The target is a DUF4019 domain-containing protein from Sphingomonadaceae.

Target sequence: MKRLGRYLMPFAAAAMLGGCNVQASIKEAEAEVGHFHHELDAGNWQAVWKGADPELRKAGTRAQFGQLLEAVHRKLGNVKSTKQVGWNANATTGGSFITVAMETTFERGSAAEQFVYRKGNADQLTLVGYHIQSEQMMVN

Starting minibinder: QSPFDYENGILFVFKGKDGYYSSLYFDDGSSNTEIFKTEEELRERYPDFFEKYPNFEKFSFAQ

The two are predicted to dock like this:
Amino acid sequence: MKRLGRYLMPFAAAAMLGGCNVQASIKEAEAEVGHFHHELDAGNWQAVWKGADPELRKAGTRAQFGQLLEAVHRKLGNVKSTKQVGWNANATTGGSFITVAMETTFERGSAAEQFVYRKGNADQLTLVGYHIQSEQMMVN
Amino acid sequence: QSPFDYENGILFVFKGKDGYYSSLYFDDGSSNTEIFKTEEELRERYPDFFEKYPNFEKFSFAQ
């Protein structure tokens, strides 16, 4: 039997069980995005850097990270709202990773943001990557 | 009309540990990630995107 959605009760139960594991990780990642945005709005990129995964700190320098987040805050202002528009969950022998894509409305413009988290011991999520795409970031 | 729409989804491009990455997120929440050895290969894969966003590396911090 290969048809998706044909089994009302079993598919709902299976989707809930599989979906609950992935859904829990996605919800945890969205909570971490909220924490990130709170620190960003406070101008506290240093706390984001301190709490980040060691792999993020290998991607560049503390100064480069601070310059990026300071520019986001300066150019875009405070976060007004955010919504998850996609996700990816990747489990390997080298680690488990949760990626969430967000559409975020800031005071001065909209942005697409991508957050990559490692799922560590005790299901703690640590930031390993951050990407932002915004027209407002392109202006001086 | 999202400023970040590409075809049927939202495209992110970035430099990572093992090369240049693209992640395309579709409306159903599924995604596709590709890895390219050079920036030229990435730009050739998504030429219309890079007409709109030519300076992608200034907006990323990732392995």
């Amino acid at each position: 039997m290969k048809r998706l959605g044909r089994y009302l009760m079993p598919f709902a139960a299976a989707a809930m069980l599989g979906g609950c594991n992935v859904q829990a990780s996605i919800k945890e990642a969205e909570a971490e995005v909220g924490h990130f945005h709170h620190e960003l709005d406070a101008g506290n990129w240093q706390a984001v850097w301190k709490g980040a995964d060691p792999e993020l700190r290998k991607a560049g320098t503390r100064a480069q990270f601070g310059q990026l987040l300071e520019a986001v805050h300066r150019k875009l202002g405070n976060v007004k709202s955010t919504k998850q528009v996609g996700w990816n969950a990747n489990a390997t022998t080298g680690g488990s990773f949760i990626t969430v894509a967000m559409e975020t409305t800031f005071e001065r413009g909209s942005a697409a943001e991508q957050f990559v988290y490692r799922k560590g011991n005790a299901d703690q999520l640590t930031l390993v990557g951050y990407h932002i795409q915004s027209e407002q970031m392109m202006v001086n | 009309q999202s400023p970040f729409d590409y075809e049927n989804g939202i495209l992110f491009v970035f430099k990572g540990k093992d090369g240049y990455y693209s992640s395309l997120y579709f409306d159903d929440g599924s995604s596709n990630t590709e890895i390219f050895k050079t920036e030229e290969e990435l730009r050739e894969r998504y030429p219309d995107f890079f007409e709109k966003y030519p300076n992608f590396e200034k907006f990323s911090f990732a392995q």

All structures and binding outcomes below are computational predictions, not measurements.

## Variant 1: position 26

The predicted verdict on serine in place of the binder's Phe26 is essentially unchanged binding. The ring only grazes target Val85, and serine makes no lasting contact, so there seems little to lose. The starting design remains the parent, the best design so far.

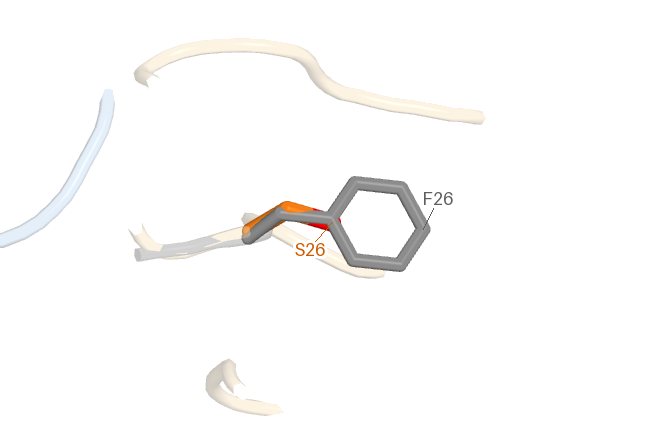
Serine in place of Phe26, with the old side chain gray and the new orange; target residues, blue in other close-ups, are too distant to appear. The close-ups each come from a single predicted structure, whose polar contacts are dashed; the text counts only contacts that most of the models share.

## Variant 2: position 4

For predicted binding, histidine in place of Phe4 is inconsequential, and the parent stays. Histidine keeps the packing against target Ala111, Ala112 and Gln133 but loses Ser134. New hydrogen bonds to the backbone of target Ala112 and Gln133 may compensate.

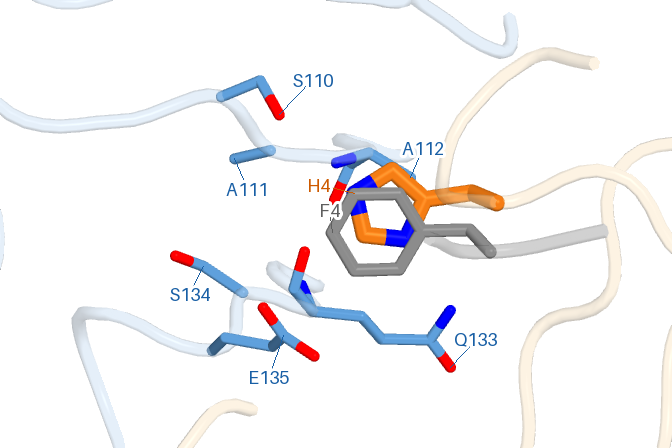
Histidine in place of Phe4, beside target Ala111, Ala112, Gln133 and Ser134.

## Variant 3: positions 29, 49, 58, 61

With phenylalanine in place of Gly29, glutamate of Phe49, valine of Lys58 and aspartate of Phe61, the binder is expected to prove inferior. The first three original residues only skim the target, but Phe61 nestles among target Trp49, Leu56, Ala59 and Phe65. A charge in this hydrophobic pocket is a likely culprit, though it is not tested alone and the complex cannot be modelled reliably.

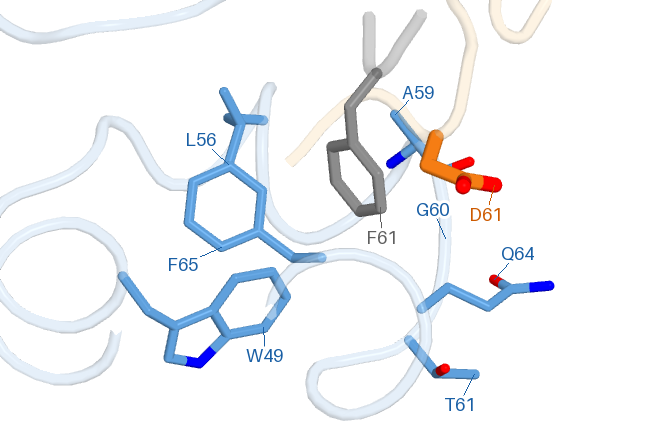
Aspartate in place of Phe61, overlaid on the parent's pose near target Trp49, Leu56 and Phe65.

## Variant 4: position 12

The computed verdict on tryptophan in place of Phe12 is reduced binding. Phenylalanine lies against the target's strands at Ala101, Ala112, Glu113, Gln114 and Gln133. The larger ring may not fit, although no dependable structure confirms this.

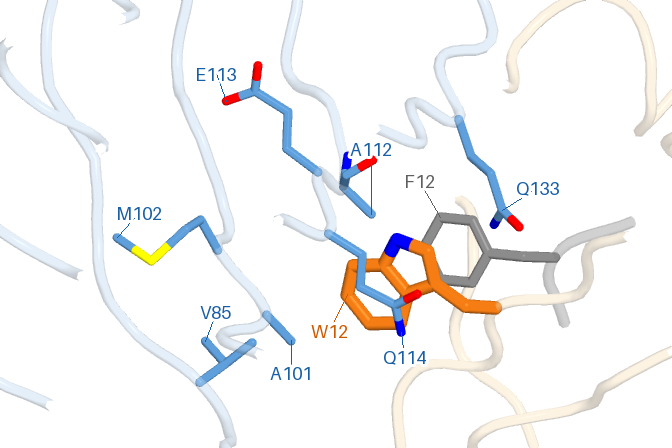
Tryptophan in place of Phe12, near target Ala101, Ala112 and Gln114.

## Variant 5: position 12

For binding to the target, serine in place of Phe12 is predicted to be harmful. The binder's placement becomes uncertain, but a small polar side chain presumably cannot cover the patch around target Ala101 and Ala112.

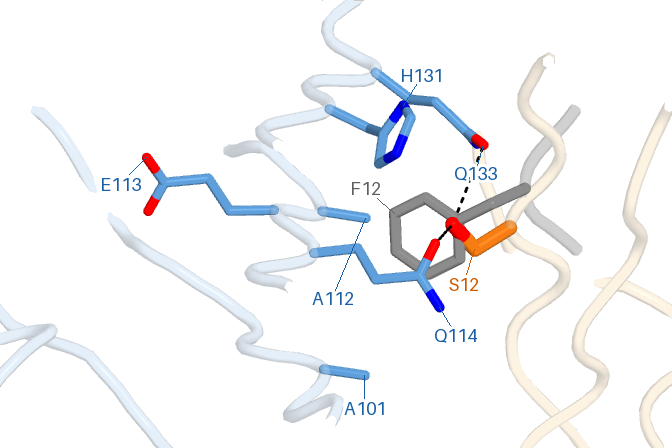
Serine in place of Phe12, near target Ala101, Ala112 and Gln133.

## Variant 6: positions 12, 52, 59, 62

With proline in place of Phe12, leucine of Lys52, methionine of Phe59 and leucine of Ala62, the design is predicted to bind more weakly. Its contacts are unresolved. Two packing rings disappear, including Phe59 against target Ile132, Met137 and Met138, and proline may distort the binder's first strand. No single change can be blamed.

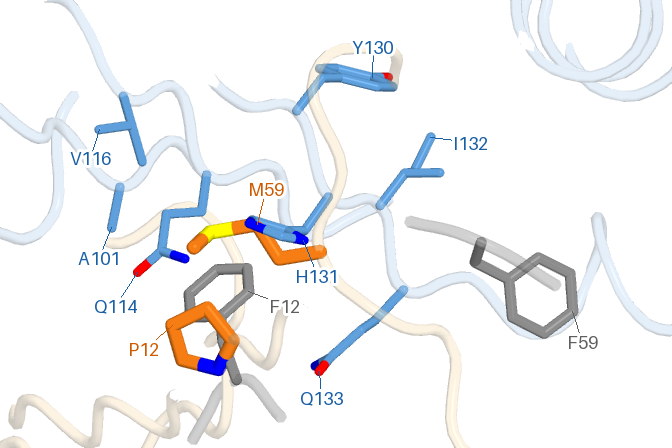
Methionine in place of Phe59 and proline of Phe12, overlaid on the parent's pose near target Gln114 and Ile132.

## Variant 7: position 2

The modelled verdict on aspartate in place of Ser2 is much the same binding, so the parent is retained. Serine only brushes target Glu103, and aspartate finds no stable partner, suggesting a peripheral position.

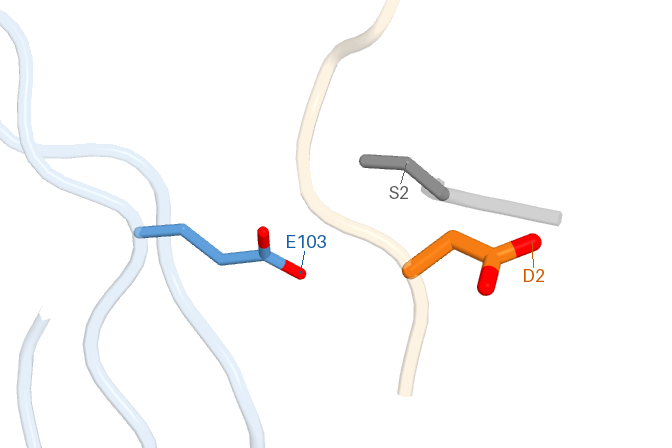
Aspartate in place of Ser2, near target Glu103.

## Variant 8: positions 23, 37, 58, 60

Alanine in place of Ser23, aspartate of Lys37 and phenylalanine of both Lys58 and Ser60 together harm predicted binding. Of the original residues, only Ser60 engages firmly, hydrogen bonding to target His131. Trading its hydroxyl for a bulky ring may be costly, but no trustworthy arrangement emerges to check this.

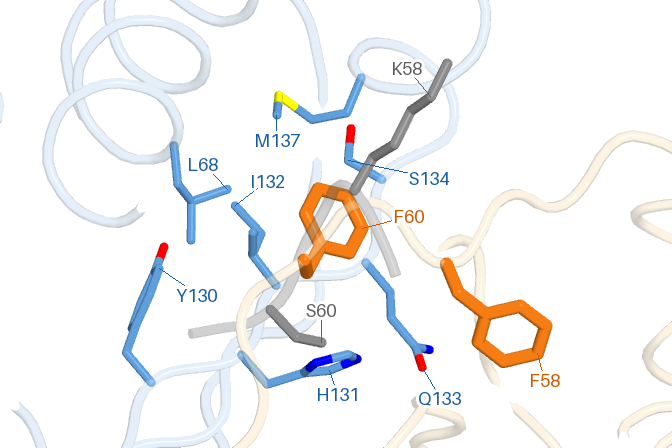
Phenylalanine in place of Ser60 and Lys58, near target Leu68 and His131.

## Variant 9: positions 12, 17, 61, 63

With tryptophan in place of Phe12, glutamate of Lys17, leucine of Phe61 and glycine of Gln63, an inferior binder is expected. Its docking is uncertain. Tryptophan is already unfavorable alone; leucine may also underfill the pocket, and glycine lacks the glutamine side chain that meets target Glu55.

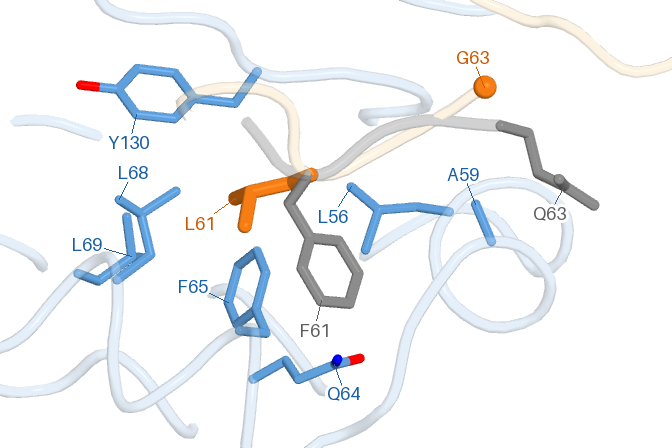
Leucine in place of Phe61 and glycine of Gln63, near target Leu56, Ala59 and Phe65.

## Variant 10: positions 2, 14, 37, 59

The predicted verdict on alanine in place of Ser2, tyrosine of Phe14, glutamate of Lys37 and tyrosine of Phe59 is greatly improved binding. This variant becomes the parent.

Contacts at the first three positions hardly alter, with Tyr14 still against target His131. The binder shifts, however: Tyr59 packs against target Gln133 and Met138, and its backbone pairs with target Ser134 instead of Ile132. Binder Tyr25 trades target Trp87 for Asn88 and Thr99. The gain may reflect this repositioning, but cannot be credited to one change.

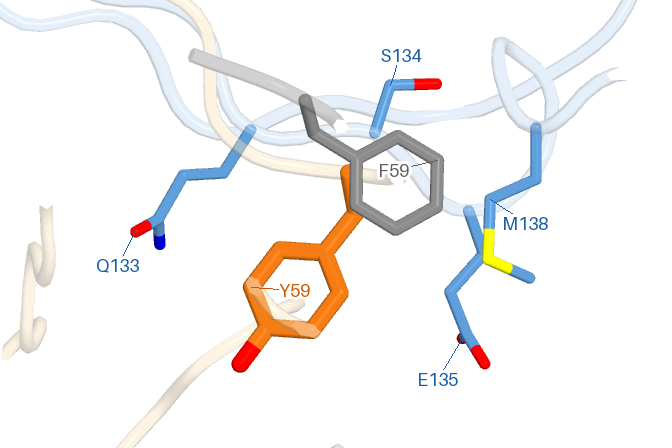
Tyrosine in place of Phe59, with the old binder overlaid on the new pose, near target Gln133, Ser134 and Met138.

## Variant 11: positions 3, 4, 33, 59

For computed binding, methionine in place of Pro3, serine of Phe4, isoleucine of Thr33 and asparagine of Tyr59 are together very harmful. Ser4 hydrogen bonds to target Gln133 but lacks the ring's packing, and Asn59 leaves target Met138 for Ile132. The binder moves, and its Phe26 loses a backbone hydrogen bond to target Trp87. Removing two aromatic rings plausibly contributes.

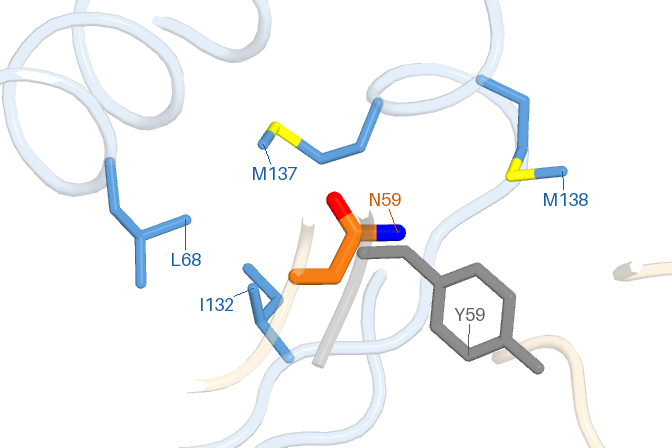
Asparagine in place of Tyr59, with the parent overlaid on the new pose, near target Ile132 and Met138.

## Variant 12: positions 2, 4, 12, 58

With glycine in place of Ala2, isoleucine of Phe4, tyrosine of Phe12 and arginine of Lys58, the binder is predicted to be far inferior. Both phenylalanines pack against target Ala112 and Gln133 in the parent, so reshaping them may spoil a shared surface. Without a reliable complex, this remains conjecture.

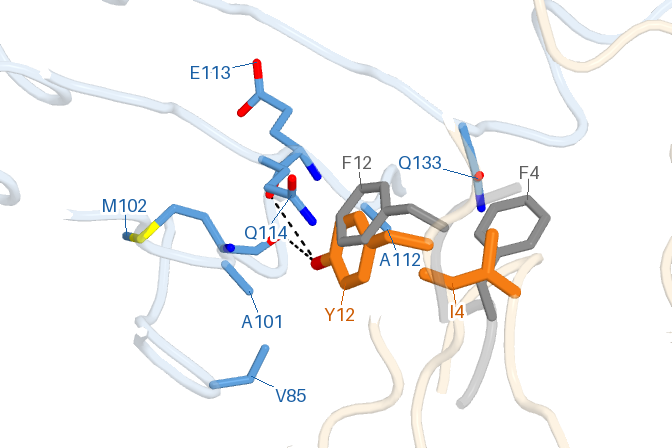
Tyrosine in place of Phe12 and isoleucine of Phe4, near target Ala101, Ala112 and Gln133.

## Variant 13: position 12

The computed verdict on valine in place of Phe12 is sharply reduced binding. Valine reaches target Gln114 and Gln133 but no longer Ala101, Ala112, Glu113 or His131, and binder Phe26 loses its backbone bond to target Trp87. Since larger and smaller residues both fare worse, the site appears matched to phenylalanine.

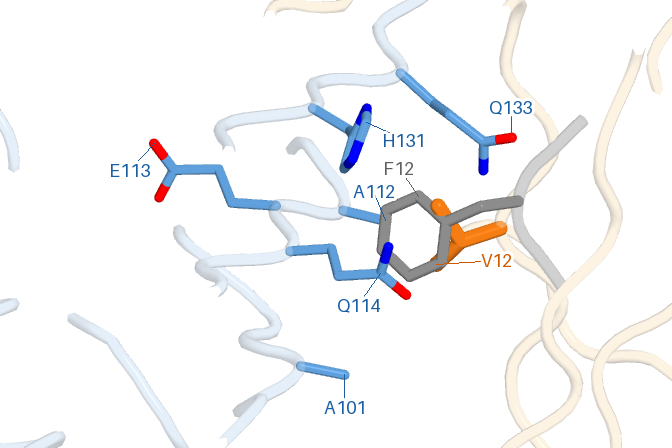
Valine in place of Phe12, near target Ala101, Gln114 and Gln133.

## Variant 14: positions 11, 13, 33, 58

Histidine in place of Leu11, tyrosine of Val13, leucine of Thr33 and phenylalanine of Lys58 do great harm to predicted binding. Binder positions 11 and 13 keep their backbone hydrogen bonds to target Gln133, and Leu33 gains one with target Met9. Position 58 loses target Met138, but the contacts do not explain so large a decline.

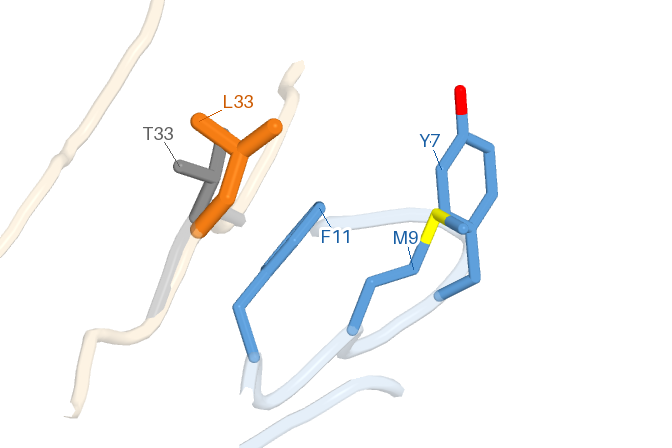
Leucine in place of Thr33, near target Tyr7, Met9 and Phe11.

## Variant 15: position 5

With tyrosine in place of Asp5, the design is expected to be a poorer binder. Aspartate has no persistent contact, whereas tyrosine hydrogen bonds to target Glu103. However, binder Phe4 loses its packing against target Ala112, Gln133 and Ser134, which may outweigh the new bond.

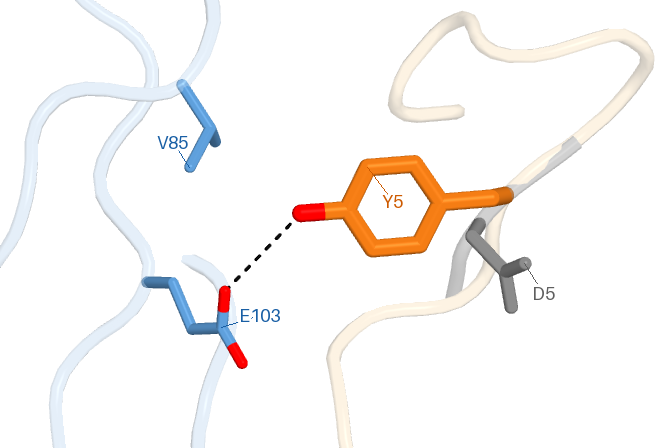
Tyrosine in place of Asp5, near target Val85 and Glu103.

## Variant 16: position 25

The modelled verdict on isoleucine in place of Tyr25 is improved binding, and this variant becomes the parent. Isoleucine gives up a hydrogen bond to target Gln114 and contact with Asn88 and Thr99. It still packs against target Gly86, Ala101 and Gln114, and adds Trp87. A compact, strand-favoring hydrophobic residue may suit this patch better. A new salt bridge from binder Glu57 to target Lys75 may also help.

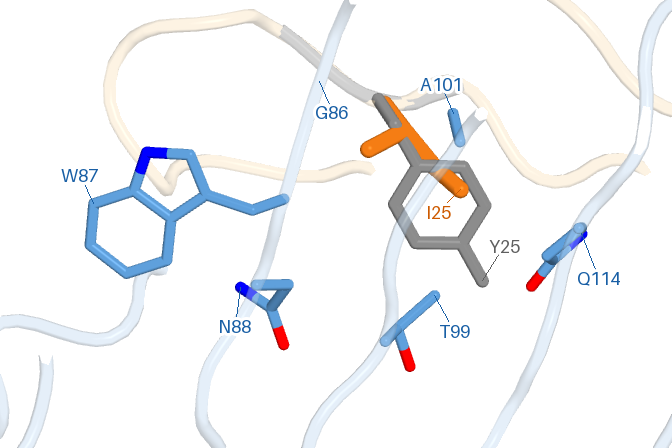
Isoleucine in place of Tyr25, near target Gly86, Trp87, Ala101 and Gln114.

## Variant 17: positions 3, 18, 36, 37

For predicted binding, arginine in place of Pro3, tyrosine of both Asp18 and Phe36, and methionine of Glu37 are very damaging. Arginine keeps target Glu103 but exchanges Ala112 for Val85, while the other three hold no contact. Binder Phe56 also loses target Glu135. Removing proline may loosen its loop, though the cause is unclear.

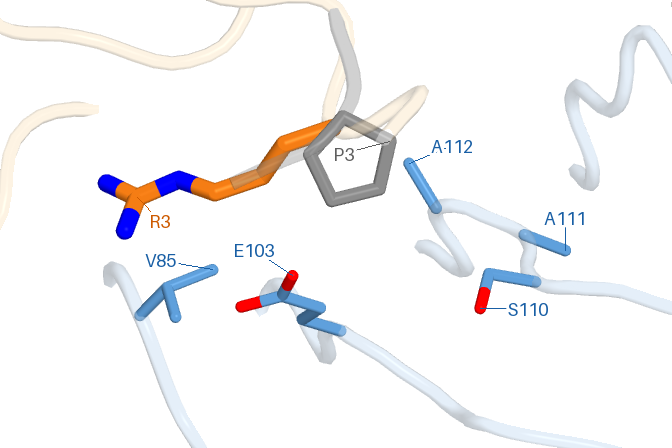
Arginine in place of Pro3, near target Val85, Glu103 and Ala112.

## Variant 18: positions 2, 13, 25, 58

With aspartate in place of Ala2, serine of Val13, tyrosine of Ile25 and proline of Lys58, a much weaker binder is predicted. No convincing complex emerges. Tyrosine reverses a favorable change, and serine and proline may destabilize two binder strands that hydrogen bond to the target.

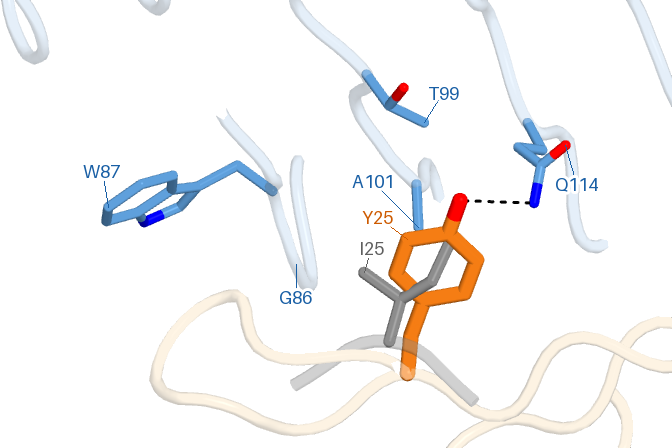
Tyrosine in place of Ile25, near target Trp87, Ala101 and Gln114.

## What the target wants

The best design overall is variant 16: QAPFDYENGILFVYKGKDGYYSSLIFDDGSSNTEIFETEEELRERYPDFFEKYPNFEKYSFAQ

It carries Ala2, Tyr14, Ile25, Glu37 and Tyr59, and is predicted to bind far better than the start.

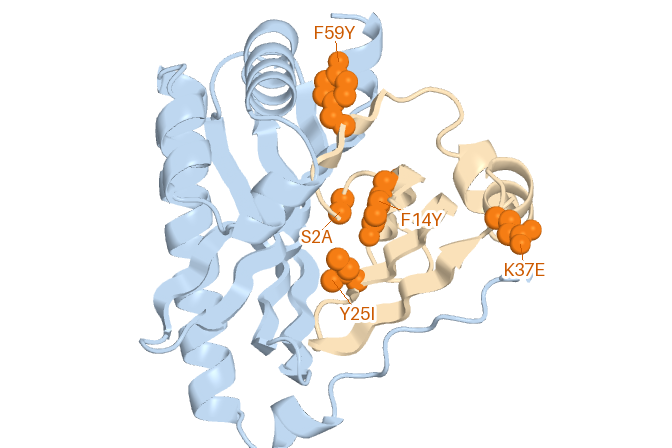
The final complex, with the target pale blue, the binder pale orange and side chains differing from the start as orange spheres.

The predictions favor hydrophobic side chains on strands that hydrogen bond to the target through their backbones. On the target's sheet, they prefer phenylalanine at binder position 12 and isoleucine over tyrosine at 25, while position 4 accepts phenylalanine or histidine.

Aromatic residues at 59 and 61 appear to suit the target's helices, although neither position is tested alone. In the final model, binder Phe61 fills the pocket at target Trp49, Leu56 and Phe65. Binder Tyr59 now lies against target Leu68, Ala71, Val72 and Met137, its backbone paired with Ile132. Polar support comes from binder Ser60 with target His131 and binder Glu57 with target Lys75.

The predictions argue against resizing Phe12 or gaining a hydrogen bond at the expense of Phe4's packing. More tentatively, they disfavor charge at 61, bulk at 60 and proline within the binding strands.